The target is the bacterial cation tolerance protein CutA.

Target sequence: MEDQAIVVLVTAPDMETGREIGRILVEKKLAACANVISPVNSLFTWEGKINDEQEVLLIIKSRLSIFQDRLLPAILELHPYQVPEVLALPVLVGNPAYLEWIAESTAGEL

Starting nanobody (VHH), numbered sequentially along the chain: QVQLVESGGGLVQAGGSLRLSCAASGFTISGKPSHWYRQAPGKEREWVAAIYKSDTYTHYADSVKGRFTISRDNAKNTVYLQMNSLKPEDTAVYYCNVWVNKNPFPAPLYWGQGTQVTVSS

Structure prediction before any mutation:
Amino acid sequence: MEDQAIVVLVTAPDMETGREIGRILVEKKLAACANVISPVNSLFTWEGKINDEQEVLLIIKSRLSIFQDRLLPAILELHPYQVPEVLALPVLVGNPAYLEWIAESTAGEL
Amino acid sequence: QVQLVESGGGLVQAGGSLRLSCAASGFTISGKPSHWYRQAPGKEREWVAAIYKSDTYTHYADSVKGRFTISRDNAKNTVYLQMNSLKPEDTAVYYCNVWVNKNPFPAPLYWGQGTQVTVSS
Repeated sequence: MEDQAIVVLVTAPDMETGREIGRILVEKKLAACANVISPVNSLFTWEGKINDEQEVLLIIKSRLSIFQDRLLPAILELHPYQVPEVLALPVLVGNPAYLEWIAESTAGEL
Repeated sequence: QVQLVESGGGLVQAGGSLRLSCAASGFTISGKPSHWYRQAPGKEREWVAAIYKSDTYTHYADSVKGRFTISRDNAKNTVYLQMNSLKPEDTAVYYCNVWVNKNPFPAPLYWGQGTQVTVSS
């Protein structure tokens, strides 16, 4: 099976936490890159009330083959929320050199 | 009422050891990501160590790796920072924080009041 590049979207409560998660994922070769974007306003209903919270968004570049067994468990371990937002999107097409770099940067830890 | 209280600071000679405690009340510390930070006079607060949801999943700043150990005693509802081979540059007020999660988000972040560590040459 060809290893599919993915982008994983994760929201985190603040920039410091987002950078911490991103750094650890890259250090452990679970992600090739993590962008941390701020500010993000998160609007949602909880306990019958509309909430409006400021967060950050991580855009994590990784591989599908390590998502379920390694990347997702690591994110869940590091993340302060009990049920964090972690959504993987497939990369349909991309710059081939960049896609190769994602594969290389996340190789060898399987 | 949620509260974190740091203790165990003091004056110590370079090369010495101290163990800091971060005692939690009003919530259970088990499974909650917790951090130690420090702030020296005139400097920005800097991250020192973290313990995550597992009692054994930990990370350290490069400046303290190999000298400091973070741990959690769930029965005592306390996070510890064992500091060995202390250096004058470790002098700071040390703070703990804990993410107290309530589903689904946001989890409030609680900070202690801090404990002073002074390392003399």

All structures and binding outcomes described here are computed predictions, not measurements.

## Variant 1: T56->S

Judged against the starting design, which is the first reference, T56->S confers no predicted change in binding. This CDR2 position makes no stable contact with the target as either threonine or serine, so the lost methyl group probably matters little. The edit is not kept.

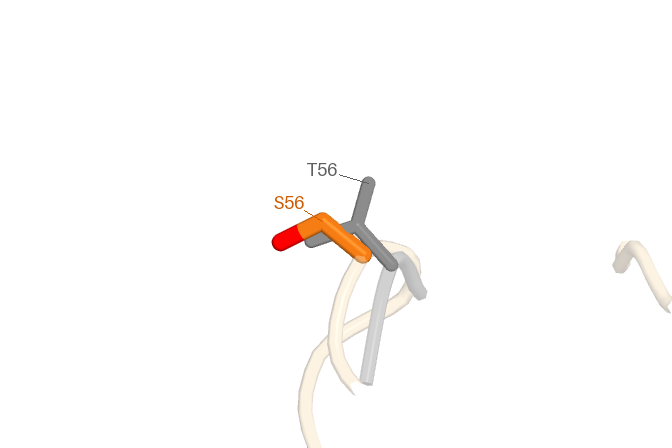
T56->S, with no target residue close enough to draw; close-ups show the old side chain in gray, the new in orange and target residues in blue. Only one of the repeated predictions is pictured each time, with dashes for its possible hydrogen bonds; the description keeps to bonds found in a majority of the models.

## Variant 2: Y57->F

The edit here is Y57->F, in CDR2, and predicted binding holds. Phenylalanine lies against target K28, E77 and L78 just as tyrosine does, suggesting that the hydroxyl adds little. Binder P104 also picks up a contact with target V83, without evident benefit. The reference is unchanged.

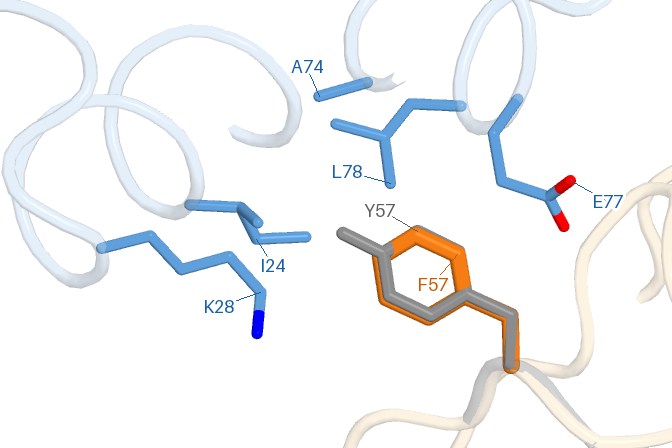
Y57->F with target I24, K28, A74, E77 and L78.

## Variant 3: S34->A, D55->P, N101->D

S34->A, D55->P and N101->D vs. the reference: a large predicted advantage to the reference, which stays. The variant cannot be placed on the target with confidence. In the reference, S34 (CDR1) and D55 (CDR2) make no lasting contact, while N101 (CDR3) hydrogen-bonds to the backbone of target P80 and rests against Q82. Aspartate could be unwelcome beside a backbone carbonyl, or proline could distort CDR2, but the effects cannot be separated.

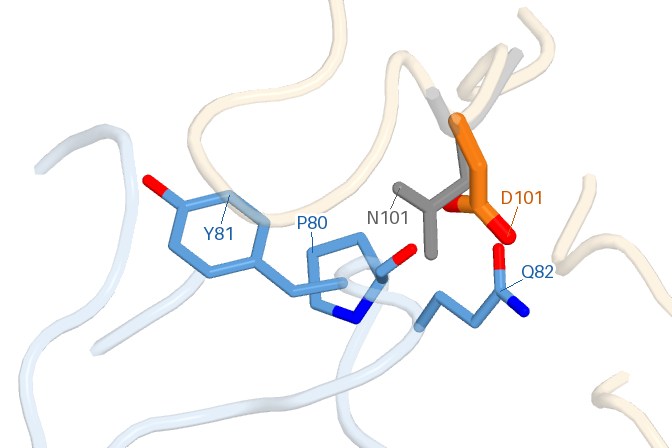
N101->D with target P80, Y81 and Q82.

## Variant 4: N101->L

The binder is altered by N101->L, and its predicted grip stays about as it was. Leucine trades the hydrogen bond to target P80 and the contact with Q82 for nonpolar packing on P80, while binder P33 loses its own contact with that proline. The hydrogen bond thus appears replaceable. The edit is not adopted.

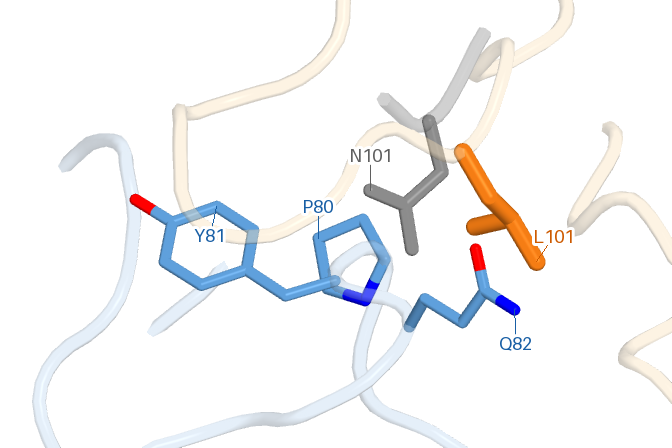
N101->L with target P80, Y81 and Q82.

## Variant 5: Y52->H

Given Y52->H, the model expects greatly diminished binding and finds no reliable pose. In the reference, this CDR2 tyrosine hydrogen-bonds to target E20 and packs against E20, I24, E77 and L78. The smaller, more polar histidine probably covers the nonpolar I24 and L78 poorly. Tyrosine stays.

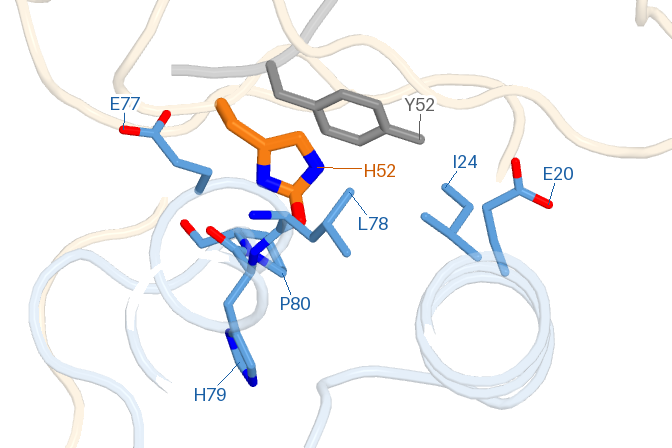
Y52->H with target E20, I24, E77, L78, H79 and P80.

## Variant 6: W99->F

Judged against the reference, W99->F confers much weaker predicted binding, with no dependable placement on the target. The CDR3 tryptophan spans target P13, D14 and P80. Proline rings pack well on broad aromatic faces, and phenylalanine may be too small to cover this patch fully. The edit is discarded.

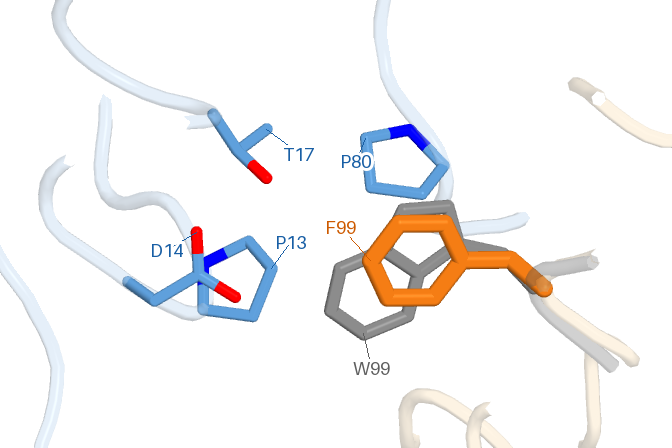
W99->F with target P13, D14, T17 and P80.

## Variant 7: A50->M, S54->T, W99->N

With A50->M, S54->T and W99->N together, predicted binding worsens sharply and the pose is uncertain. In the reference CDR2, A50 only grazes target E20, and S54 hydrogen-bonds to target E77 through both backbone and side chain. Removing the aromatic surface of W99 is a plausible cause given variant 6, although added bulk at binder position 50 or 54 may contribute. None of the edits is kept.

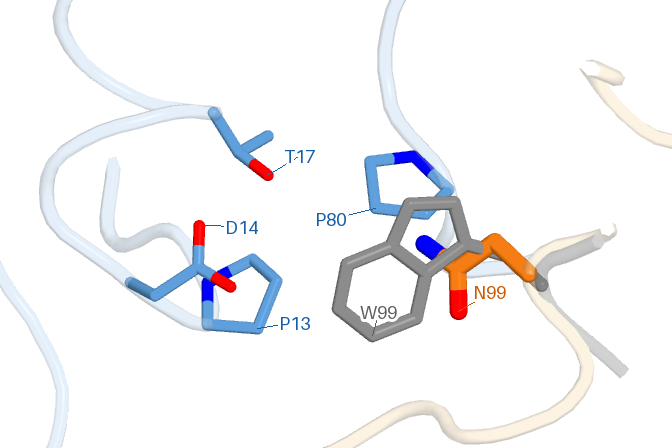
W99->N with target P13, D14, T17 and P80, the variant superimposed on the reference pose.

## Variant 8: Y52->I

Y52->I vs. the reference: a wide predicted advantage to the reference, with no trustworthy pose for the variant. Isoleucine is nonpolar, but it is short and branched and cannot hydrogen-bond to target E20. Together with the histidine result, this suggests that greasiness or a ring alone is not enough over target I24 and L78. The reference stands.

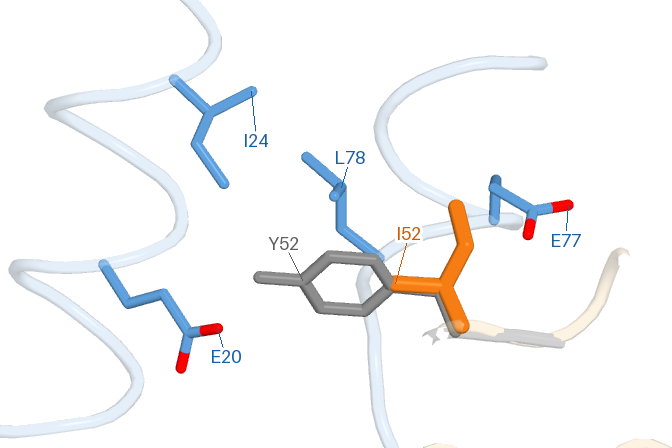
Y52->I with target E20, I24, E77 and L78, the variant superimposed on the reference pose.

## Variant 9: N101->P

The binder is altered by N101->P, and its predicted grip tightens. Proline keeps the contact with target Q82 and gives up the hydrogen bond to the P80 backbone, so the contacts do not explain the gain. Its ring may hold CDR3 in a suitable shape, which the leucine of variant 4 would not enforce. This variant becomes the reference.

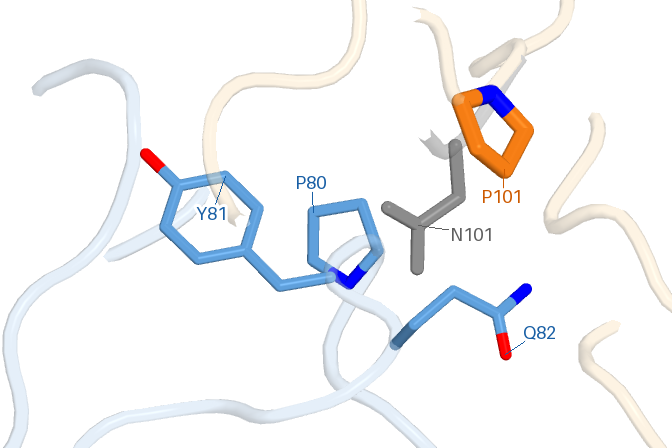
N101->P with target P80, Y81 and Q82.

## Variant 10: Y52->V, W99->N, F105->I

Given Y52->V, W99->N and F105->I, the model expects far poorer binding and settles on no convincing pose. The edits remove the aromatic side chains that cover target I24 and L78, P13 and P80, and F44 and Y81, respectively. Binder positions 52 and 99 have each proved sensitive alone, so the result says little about position 105 in CDR3. The reference is retained.

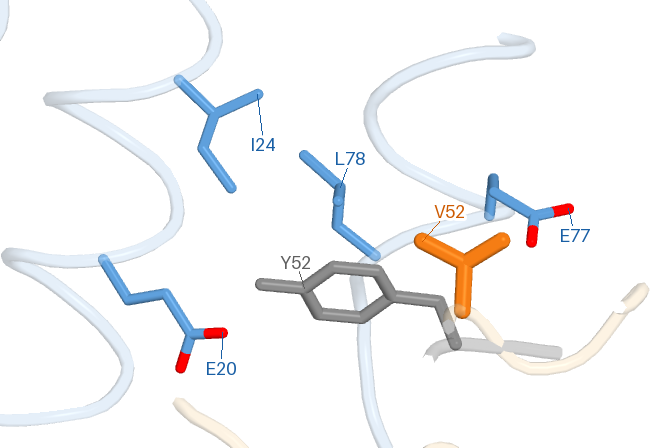
Y52->V with target E20, I24, E77 and L78, the variant superimposed on the reference pose.

## Variant 11: P33->K, W99->F, F105->I

Judged against the reference, P33->K, W99->F and F105->I confer diminished predicted binding. In CDR1, K33 keeps the proline's contact with target P80 and adds a salt bridge to E20 and a hydrogen bond to the L78 backbone. Binder I105 still meets target F44 and Y81, and binder F99 reaches P13 and P80 but not D14.

Elsewhere, binder H35 loses its hydrogen bond to target E20, perhaps through competition with the lysine, and binder Y52 loses contact with target I24. The new polar contacts apparently do not offset the losses, though no single edit can be blamed. All are dropped.

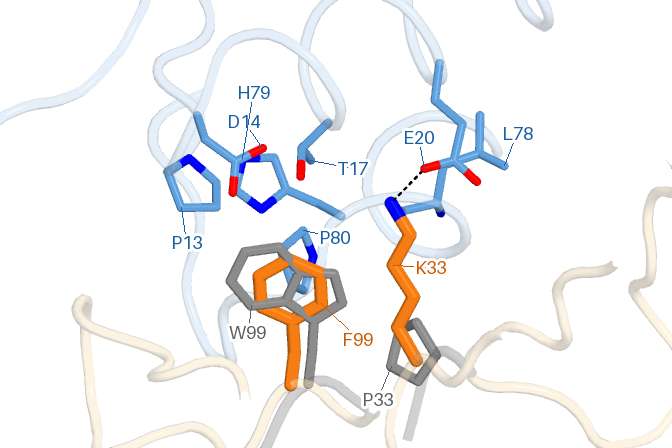
W99->F and P33->K with target P13, D14, T17, E20, L78, H79 and P80.

## Variant 12: P106->R

The next edit is P106->R, in CDR3, and predicted binding improves greatly. Proline contacts only target E53. Arginine forms salt bridges with E53 and E55 and packs against F44, E53 and Y81, while binder F105 shifts from target F44 to W46 and V83. A long, positive side chain with a flat tip likely suits this mix of acidic and aromatic residues. The variant is the new reference.

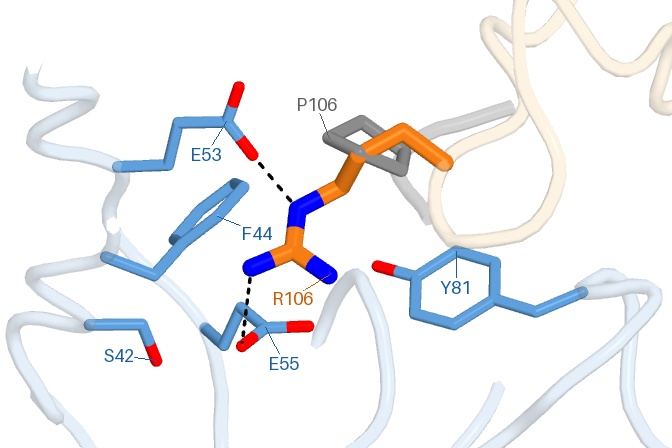
P106->R with target S42, F44, E53, E55 and Y81.

## Variant 13: Y57->N

Y57->N vs. the reference: a predicted tie. Asparagine gives up packing on target K28 and L78, but stays against E77 and hydrogen-bonds to it. Binder K53 gains a backbone-to-backbone hydrogen bond with target E77, while binder S54 loses a hydrogen bond to E77 and binder H59 loses one to target E27. These changes seem to cancel, so a ring is evidently optional here. Tyrosine is kept.

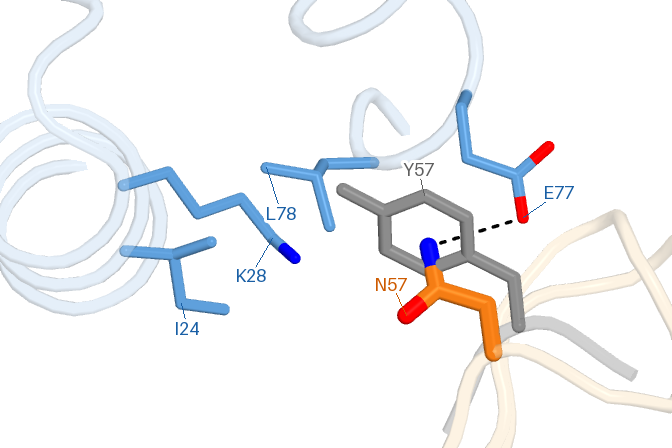
Y57->N with target I24, K28, E77 and L78.

## Variant 14: K102->R

The binder is altered by K102->R, in CDR3, and its predicted grip is essentially unchanged. Lysine only brushes target E53, whereas arginine forms a salt bridge with it. Binder R106 already pairs with that glutamate, which may be why another positive partner adds little. The edit is not carried forward.

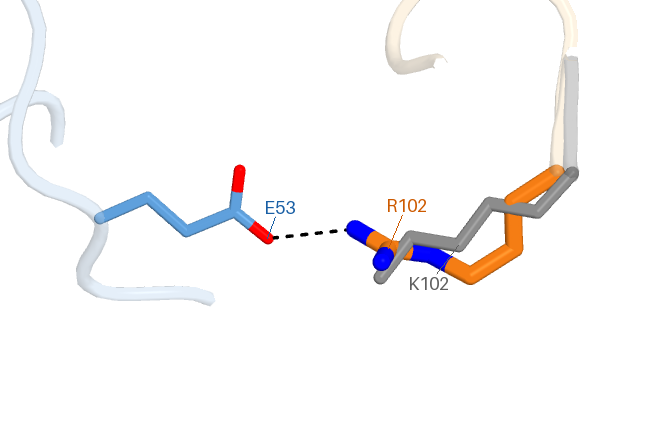
K102->R with target E53.

## Variant 15: T56->S

Given T56->S, now in the design carrying P101 and R106, the model expects unaltered binding. As in variant 1, neither side chain engages the target consistently. The reference keeps its threonine.

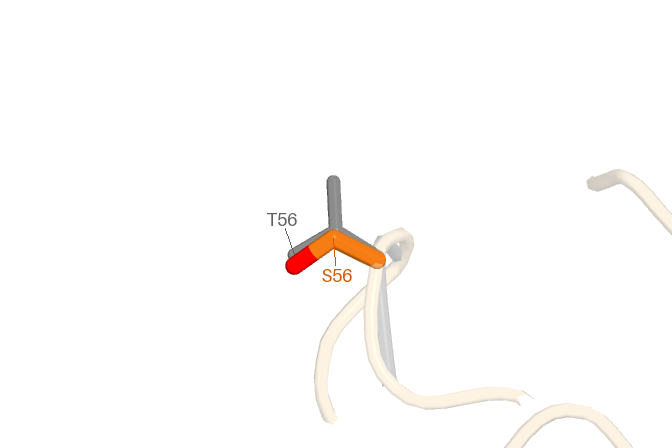
T56->S, with no target residue near enough to be shown.

## Variant 16: Y52->F, F105->L, A107->S

Judged against the reference, Y52->F, F105->L and A107->S confer improved predicted binding. Binder F52 loses the hydrogen bond to target E20 but keeps the packing on E20, I24, E77 and L78. This suggests that histidine and isoleucine lacked the six-membered aromatic ring more than the hydroxyl.

In CDR3, L105 contacts target F44 and W46, where phenylalanine contacted W46 and V83. Binder S107 gives up alanine's contact with target Y81, stays against P80 and adds a hydrogen bond to its backbone. The gain belongs to the edits as a set, and all enter the new reference.

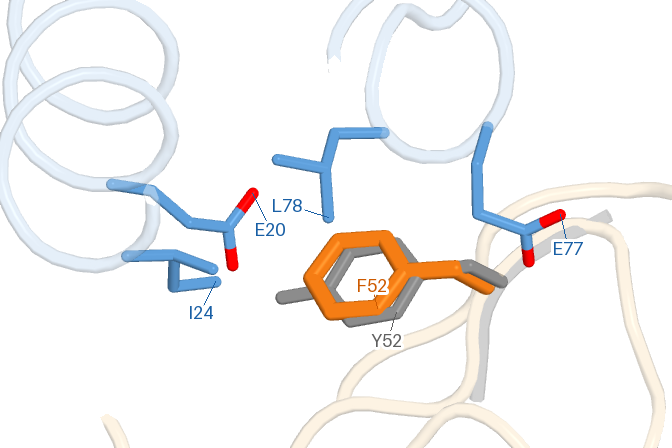
Y52->F with target E20, I24, E77 and L78.

## Variant 17: N103->K

With N103->K, in CDR3, predicted binding worsens. Both side chains rest on target W46, and lysine gains no salt bridge. Binder L105 picks up target V83, while binder S107 loses its packing on target P80. The loop may shift slightly, but the contacts do not clearly explain the decline. Asparagine stays.

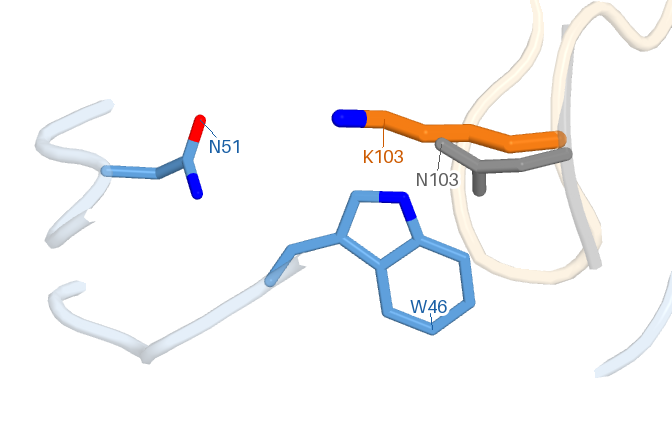
N103->K with target W46 and N51.

## Variant 18: L105->F

L105->F vs. the reference: a predicted tie. The restored phenylalanine touches target W46 and V83 instead of F44 and W46, so either nonpolar side chain seems to serve. By inference, the gain in variant 16 owes more to Y52->F, A107->S or both than to leucine. The reference keeps L105.

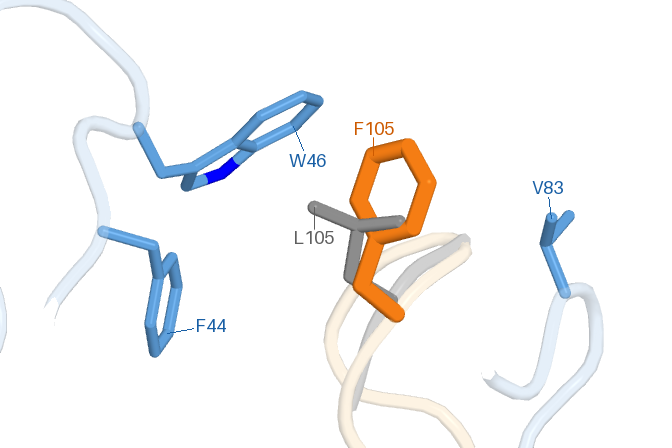
L105->F with target F44, W46 and V83.

## Variant 19: P33->V, K53->N, L105->V

The binder is altered by P33->V, K53->N and L105->V, and its predicted grip loosens. Binder V33 packs on target P80, where proline only skims L78, H79 and P80. In CDR2, K53 hydrogen-bonds to the target backbone at L76, H79 and Y81; asparagine reaches the backbone at L76, E77 and H79 instead. Binder V105 keeps target W46 but loses F44, and binder S107 shifts its packing from target P80 to Y81.

Lysine's charge may suit the carbonyls at the end of this target helix, and valine may be too short at position 105, but neither effect is isolated. The edits are not kept.

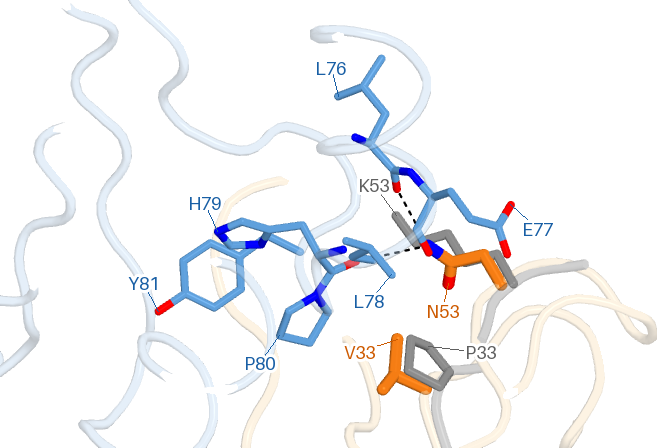
K53->N and P33->V with target L76, E77, L78, H79, P80 and Y81.

## What the target favors

The best design is variant 16, which carries Y52->F, N101->P, F105->L, P106->R and A107->S. Its predicted binding is far better than that of the starting design, and its interface is modelled with confidence.

Final sequence: QVQLVESGGGLVQAGGSLRLSCAASGFTISGKPSHWYRQAPGKEREWVAAIFKSDTYTHYADSVKGRFTISRDNAKNTVYLQMNSLKPEDTAVYYCNVWVPKNPLRSPLYWGQGTQVTVSS

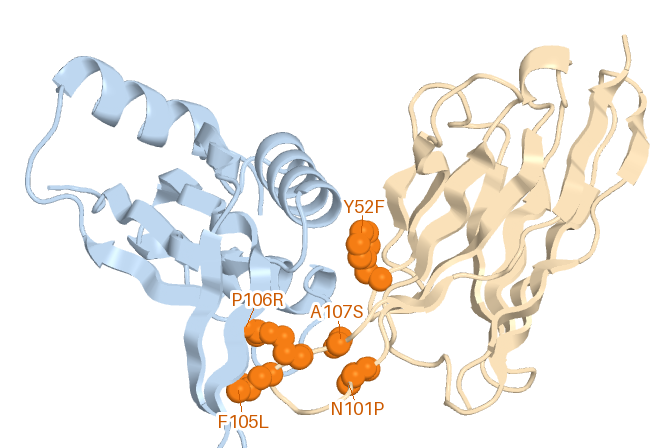
The final complex, with the target in pale blue, the binder in pale orange and side chains that differ from the start as orange spheres.

The predictions favor aromatic anchors: phenylalanine or tyrosine at binder position 52, over target I24 and L78, and tryptophan at 99, across target P13, D14 and P80. In CDR3 they favor arginine at 106, which pairs with target E53 and E55 beside F44 and Y81 and gives the largest predicted gain from a single edit. They also favor proline at 101, and leucine or phenylalanine at 105 against target W46.

Polar support in the final model comes from binder H35 to target E20, binder K53 and S54 to the target stretch from L76 to Y81, binder H59 to target E27, and binder P104 and S107 to the target backbone at P80, Q82 and V83. Most of these are not tested individually. Binder positions 56, 57 and 102 tolerate the substitutions tried.

The predictions argue against histidine or small aliphatic residues at binder position 52, a smaller side chain at 99 and lysine at 103. An extra salt bridge or hydrogen bond does not by itself improve predicted binding. The favored design keeps its aromatic packing intact and places positive charge where it meets the target's acidic and aromatic residues together.